# Pairing a helical minibinder with an arginine-rich surface of an ABC transporter

A surface that mixes arginines with leucines and alanines poses a double chemical problem. Its nonpolar side chains are favorably buried, whereas its guanidinium groups are costly to remove from water unless a partner compensates them. The site considered here, on an ABC transporter from Actinomycetes, is such a surface, formed by helices and adjoining loops.

The target sequence is: MPVSSDLQPASVFELVDVSHSFQPNQPLFRPLNLEFAAGRVYGLLGPSGSGKSTLLGIIAGQVRPARGRVVGCENLSVGWVFQNPSGAAGRSALDHVTLPMLARGQRRSASNAEGLRLLARFGLLKQARTEFRHLSGGEAQRLLLARAVAYAPDVLLVDEPTAQLDLRSAQRVNDILSEVSSGGSVVIVATHDPHTADRCDEQIRLRLP

The starting minibinder, with 66 residues and two helices, is: SNFSPGIQREINRLTIEFSLEVRHDTFREWMEAKYSGLFSEAQVETAREEYFDAKADYERYKAELG

In silico complex, binder last:
Amino acid sequence: MPVSSDLQPASVFELVDVSHSFQPNQPLFRPLNLEFAAGRVYGLLGPSGSGKSTLLGIIAGQVRPARGRVVGCENLSVGWVFQNPSGAAGRSALDHVTLPMLARGQRRSASNAEGLRLLARFGLLKQARTEFRHLSGGEAQRLLLARAVAYAPDVLLVDEPTAQLDLRSAQRVNDILSEVSSGGSVVIVATHDPHTADRCDEQIRLRLP
Amino acid sequence: SNFSPGIQREINRLTIEFSLEVRHDTFREWMEAKYSGLFSEAQVETAREEYFDAKADYERYKAELG
Repeated sequence: MPVSSDLQPASVFELVDVSHSFQPNQPLFRPLNLEFAAGRVYGLLGPSGSGKSTLLGIIAGQVRPARGRVVGCENLSVGWVFQNPSGAAGRSALDHVTLPMLARGQRRSASNAEGLRLLARFGLLKQARTEFRHLSGGEAQRLLLARAVAYAPDVLLVDEPTAQLDLRSAQRVNDILSEVSSGGSVVIVATHDPHTADRCDEQIRLRLP
Repeated sequence: SNFSPGIQREINRLTIEFSLEVRHDTFREWMEAKYSGLFSEAQVETAREEYFDAKADYERYKAELG
């Protein structure tokens, strides 16, 4: 099936005939030909074991695909929020989002000002001084997404962001993913949660060979 | 800004509070560098510059947001 590239804004990167296998002649999924545009959320769908995390690894440049290639990613920054991510237990929520800003040379007060606005966007302003260990699961998930956004990546990869969340927390995470993409990032969300999938702009289904 | 007035007021209040804390922290760091004997003159001067930058940031945020 051809990718509907003529219906999208200019492509940021693409997959050309990409597939992977851990054993010869046993591919995890059918070859993919896809284009990704800035400002959109792509749902990467399929059952557990279908190769979703492997494909995220290929896009991030951490896994060499068995077949095909990724075109256009070599100069892009990639952020990746892994399944079951963790923060620094004794560090405040504000510290988590200011660390990337400080690392690129911003002054402390400017980083705090920007970090507070970012926490507010993620519904975490009241938790600015709260240590990570005291956050709820949904608050922690939103914070780690905010930290990933603070790195200002061109591509944000998110692995199963709602798997351990109740419905209301999952809805808040899905709202945040939409907002992140509106800032210009390509957002790719690996998920088997239909509520998350329905919130994506496009769905990519990994089909078994 | 895209925030409600209430949220914006809280952002502003916290911005001022954190900038004051940075001013205090950088002052302490400068004094430790100056009087410890463990730092070069260049390192002491860098710590001094950071303090005065932090002081100016605090004064600006207080004037603009307070």

All structures and binding effects described here are computed, and none is measured.

Initially, binder helix 1 lays Ile11, Leu14 and Phe18 across a patch comprising target Leu94, Leu116, Ala120 and Leu125. Acidic binder residues meet target Arg107, Arg108 and Arg129, while binder Phe3 rests against target Arg117, Ala120 and Arg121. Each trial makes substitutions in the running best and is judged against it.

## The contact faces of the two helices

Trial 1 changes leucine 14 to valine, glutamate 21 to aspartate and valine 22 to glutamate. As far as binding the target goes, the combination is predicted to be strongly detrimental. In the running best, these helix 1 residues respectively cover target Leu116 and Leu125, pair with Arg129 and touch Arg108. The variant cannot be placed reliably on the target, so its contacts are unknown. Shortening both a nonpolar contact and a charged one may undermine the fit.

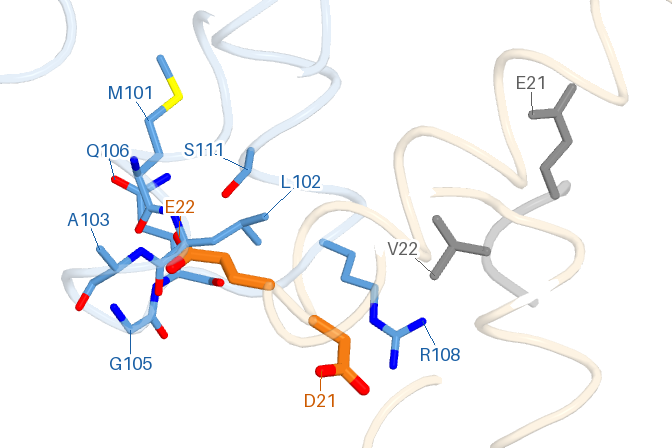
Valine 22 to glutamate and glutamate 21 to aspartate are overlaid on the earlier pose, with old side chains gray, new ones orange and target residues, including Gln106, Arg108 and Ser111, blue. These views use one predicted model apiece and draw its polar contacts as dashes; some don't hold up in repeat predictions, and the text doesn't count them.

Trial 2 changes leucine 38 to aspartate, alanine 42 to glutamate and aspartate 53 to histidine. The predicted consequence is strengthened binding, and all three are carried forward. Positions 38, in the connecting loop, and 42, in helix 2, make no lasting target contact before or after. His53 lies against target Arg107 as the aspartate did, and binder Glu50 loses its salt bridge to target Arg108. These contacts do not explain the gain.

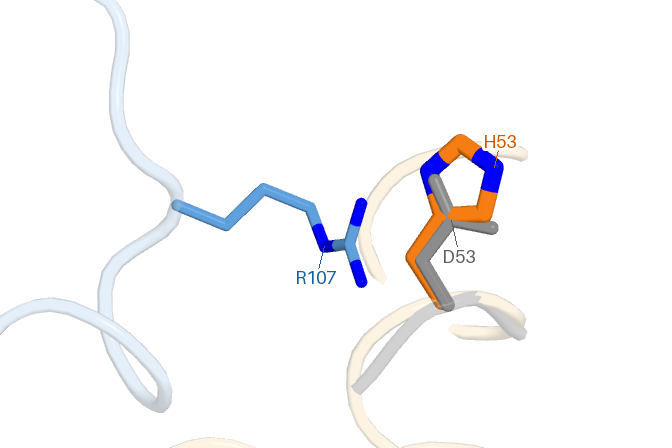
Aspartate 53 to histidine is shown beside target Arg107.

Trial 3 changes glutamate 21 to tyrosine and aspartate 57 to glutamate. Incorporating the pair is expected to reduce affinity, and it is set aside. Tyr21 only grazes target Arg129, formerly a salt-bridge partner. On helix 2, Glu57 keeps contact with target Ser109 but loses the bridge to Arg107. Binder His53 gains a hydrogen bond to that arginine, and binder Arg60 no longer crowds it with positive charge, but apparently neither offsets the lost ion pairs.

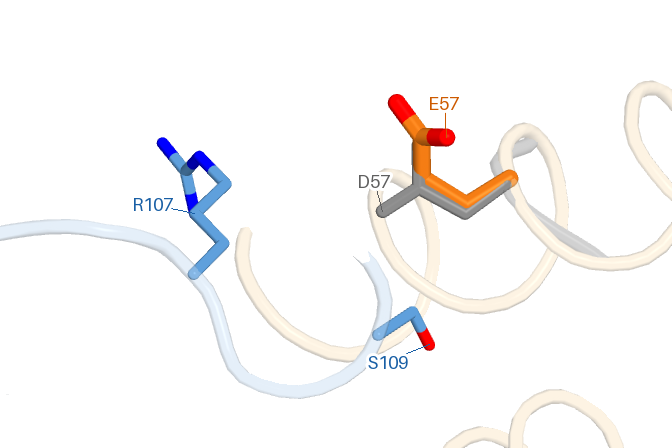
Aspartate 57 to glutamate is shown with target Arg107 and Ser109.

Trial 4 changes glutamate 10 to proline and glutamate 29 to phenylalanine. For modelled binding, this is highly detrimental. The original glutamates touch target Leu125 and pair with target Arg108, respectively; the variant has no dependable binding geometry. Proline, lacking an amide hydrogen, could disrupt helix 1, and phenylalanine cannot replace a negative charge.

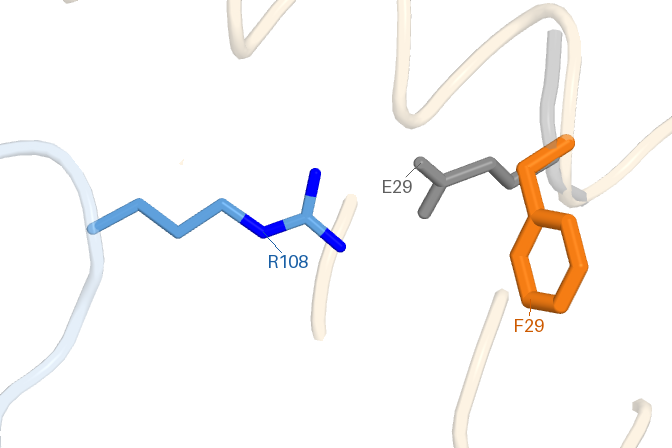
Glutamate 29 to phenylalanine is overlaid on the earlier pose near target Arg108.

## The N-terminal loop and the acids of helix 1

Trial 5 changes phenylalanine 3 to leucine and glutamate 21 to alanine. The computed consequence is greatly weakened binding. Leu3 retains target Ala120 and Arg121 but no longer reaches Arg117, while Ala21 gives up the bridge to target Arg129. A broad aromatic ring may span the arginine side chains better than leucine does.

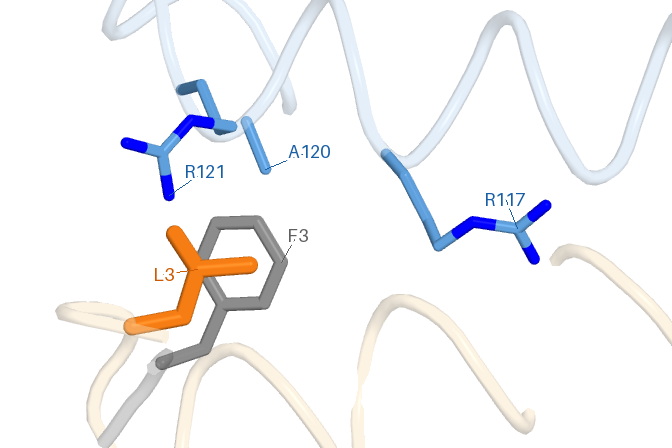
Phenylalanine 3 to leucine is shown against target Arg117, Ala120 and Arg121.

Trial 6 changes phenylalanine 3 to aspartate and glutamate 21 to glutamine. Incorporating both is predicted to reduce affinity sharply. Neither new residue holds a stable target contact. Despite the nearby target arginines, Asp3 finds no ionic substitute for the ring's packing. Gln21 matches glutamate's length, suggesting that engaging target Arg129 also takes charge.

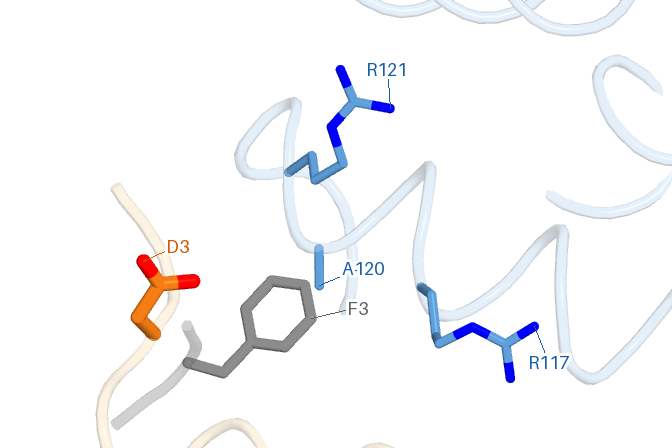
Phenylalanine 3 to aspartate is shown with target Arg117, Ala120 and Arg121.

Trial 7 changes serine 1 to glutamine and aspartate 25 to glutamate. Where predicted binding is concerned, the pair is beneficial, and it joins the running best. Gln1 rests on target Arg121, whereas serine had no persistent partner. Glu25 turns a glancing contact with target Arg108 into a salt bridge. Extra reach plausibly helps at either position, although the contributions cannot be separated.

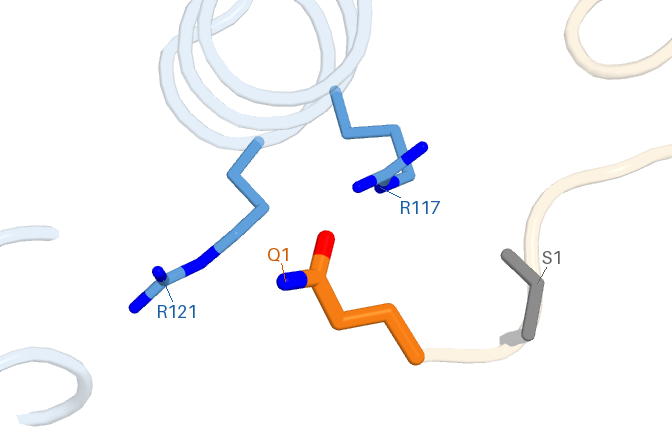
Serine 1 to glutamine is shown near target Arg117 and Arg121.

## The middle of helix 1

Trial 8 changes glutamate 17 to alanine and phenylalanine 18 to proline. The expected consequence is severely weakened binding. In the running best, Glu17 pairs with target Arg129, and Phe18 nestles among target Leu94, Asn112, Leu116 and Arg129. No trustworthy arrangement emerges for the variant, perhaps because it removes a charge and a ring while interrupting the helical backbone.

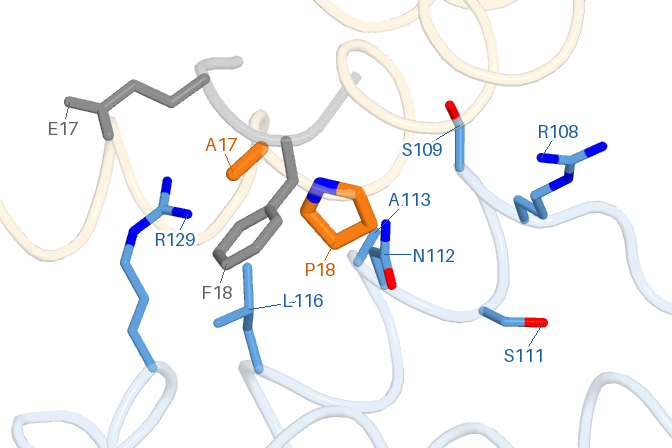
Phenylalanine 18 to proline and glutamate 17 to alanine are overlaid on the earlier pose, near target residues including Asn112, Leu116 and Arg129.

Trial 9 changes arginine 23 to lysine and phenylalanine 27 to tyrosine. Incorporating them is predicted to boost affinity, and both are kept. Neither position engages the target consistently before or after, so the contacts offer no explanation. An effect on the binder's own fold is possible.

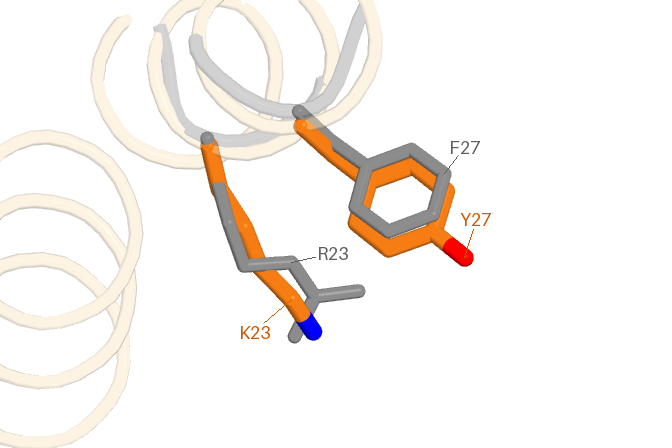
Arginine 23 to lysine and phenylalanine 27 to tyrosine are shown, with no target residue near enough to draw.

Trial 10 changes glutamate 17 to aspartate, phenylalanine 18 to leucine and glutamate 29 to asparagine. In terms of computed binding, the set is detrimental. Asp17 merely brushes target Arg129, and Asn29 forfeits the bridge to target Arg108. Leu18 preserves the ring's contacts except that with target Leu94. Each replacement is smaller, so insufficient reach is a plausible common cause.

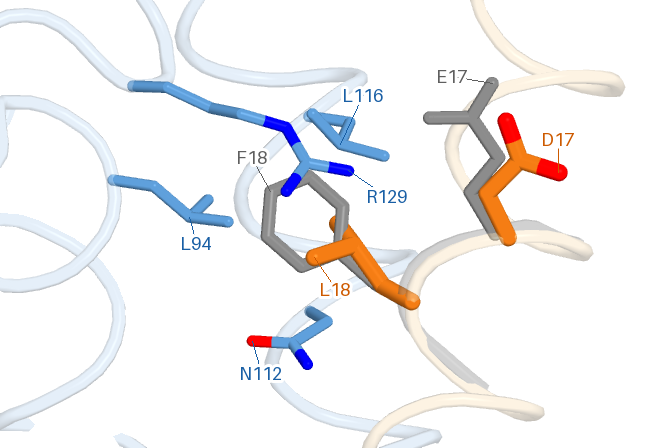
Phenylalanine 18 to leucine and glutamate 17 to aspartate are shown with target Leu94, Asn112, Leu116 and Arg129.

## The leucine patch and its polar rim

Trial 11 changes glutamate 21 to aspartate and aspartate 57 to glutamate. The modelled consequence is weakened binding. Asp21 still pairs with target Arg129, but Glu57 again loses target Arg107 while keeping Ser109. Binder Glu50 takes up that arginine, and binder Arg60 is no longer close to it; meanwhile, binder Tyr61 leaves target Ser109 and Ala113. Since net charge is unchanged, the placement of the carboxylates appears to matter.

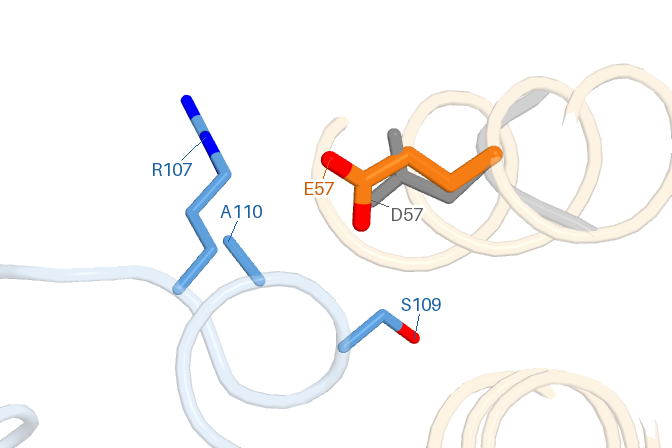
Aspartate 57 to glutamate is shown beside target Arg107, Ser109 and Ala110.

Trial 12 changes leucine 14 to tyrosine and glutamate 29 to tryptophan. Introducing the two is expected to lower affinity substantially. Tyr14 still covers target Leu116 and Leu125, but Trp29 abandons target Arg108. Binder Glu10 also loses target Leu125, and binder Ile11 loses the contact it has in the running best with target Arg117. The added bulk may displace helix 1.

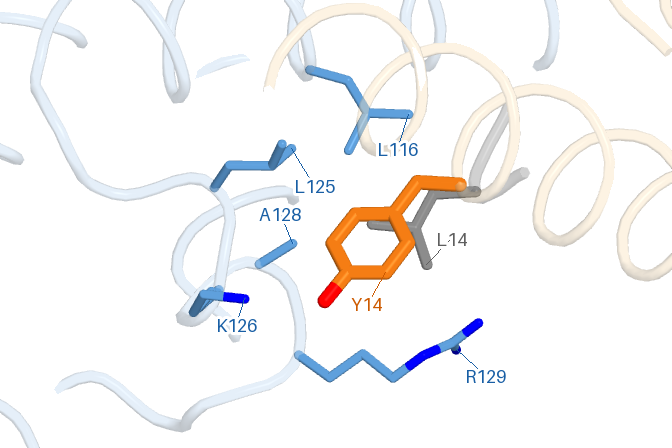
Leucine 14 to tyrosine is shown among target residues including Leu116, Leu125 and Arg129.

Trial 13 changes phenylalanine 18 to isoleucine and glutamate 29 to tryptophan. As regards binding, the prediction is strongly detrimental. Like leucine, Ile18 keeps target Asn112, Leu116 and Arg129 but misses Leu94, and the bridge from position 29 to target Arg108 disappears again. Because the preceding trial shares the tryptophan, neither large decline can be assigned to position 14 or 18 alone.

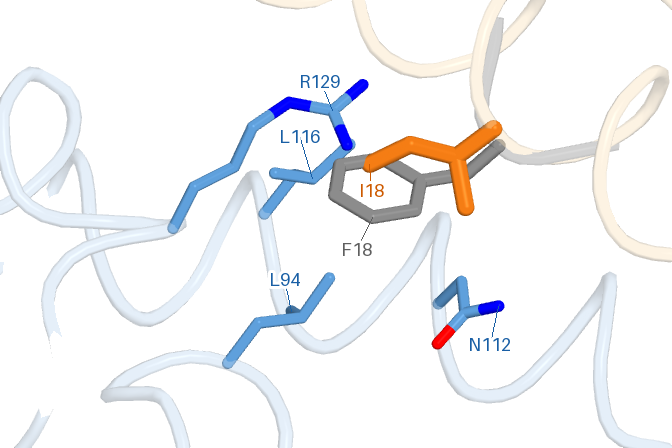
Phenylalanine 18 to isoleucine is shown with target Leu94, Asn112, Leu116 and Arg129.

Trial 14 changes glutamate 25 to aspartate, threonine 26 to aspartate and tyrosine 61 to leucine. The predicted result is weaker binding. Asp25 maintains the bridge to target Arg108 and position 26 still only skims it, but binder Glu29 loses its bridge there. Leu61 lacks tyrosine's contacts with target Ser109 and Ala113. Added negative charge and a new pairing of binder Glu50 with target Arg107 seem insufficient compensation.

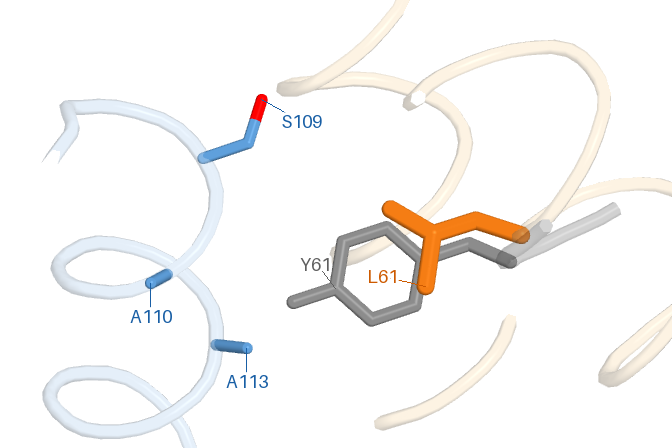
Tyrosine 61 to leucine is shown near target Ser109, Ala110 and Ala113.

Trial 15 changes phenylalanine 18 to glutamate and glutamate 21 to aspartate. Incorporating these is computed to reduce affinity. Glu18 touches target Leu94 and Asn112 and forms a salt bridge with Arg129, but loses Leu116. Asp21 now scarcely meets target Arg129, and binder Ile11 loses target Arg117. The new ion pair may simply replace an existing one at the expense of nonpolar packing.

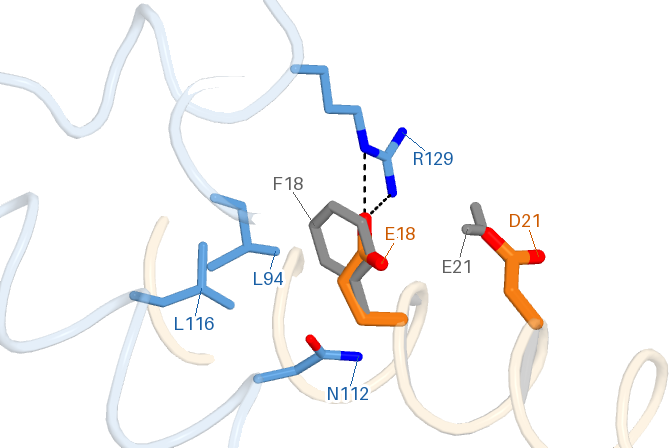
Phenylalanine 18 to glutamate and glutamate 21 to aspartate are shown with target Leu94, Asn112, Leu116 and Arg129.

## The interface as a whole

The best design overall comes from trial 9 and includes the substitutions of trials 2 and 7. It is predicted to bind far better than the starting design, through a confidently modelled interface.

Its sequence is: QNFSPGIQREINRLTIEFSLEVKHETYREWMEAKYSGDFSEEQVETAREEYFHAKADYERYKAELG

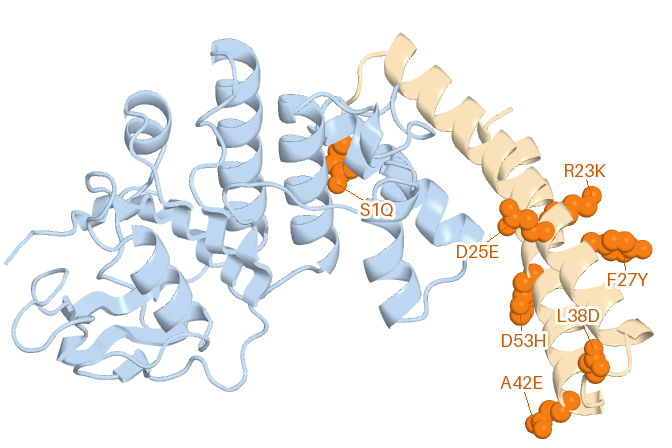
The final complex shows the target in pale blue, the binder in pale orange and side chains differing from the start as orange spheres.

The predictions favor a nonpolar ridge of binder Ile11, Leu14 and Phe18 over the target's leucines. Aromatic binder residues flank it, with Phe3 against target Arg117, Ala120 and Arg121, and Tyr61 against target Ser109 and Ala113. Around this packing they favor binder acids of suitable length: Glu17 and Glu21 for target Arg129, Glu25 and Glu29 for target Arg108, and the shorter Asp57 for target Arg107. Binder Gln1 and His53 provide peripheral contacts.

They disfavor proline within helix 1, smaller replacements for the interfacial rings, aromatic residues at position 29, and acids introduced at the cost of packing. Since every trial combines substitutions, each positional preference remains an inference.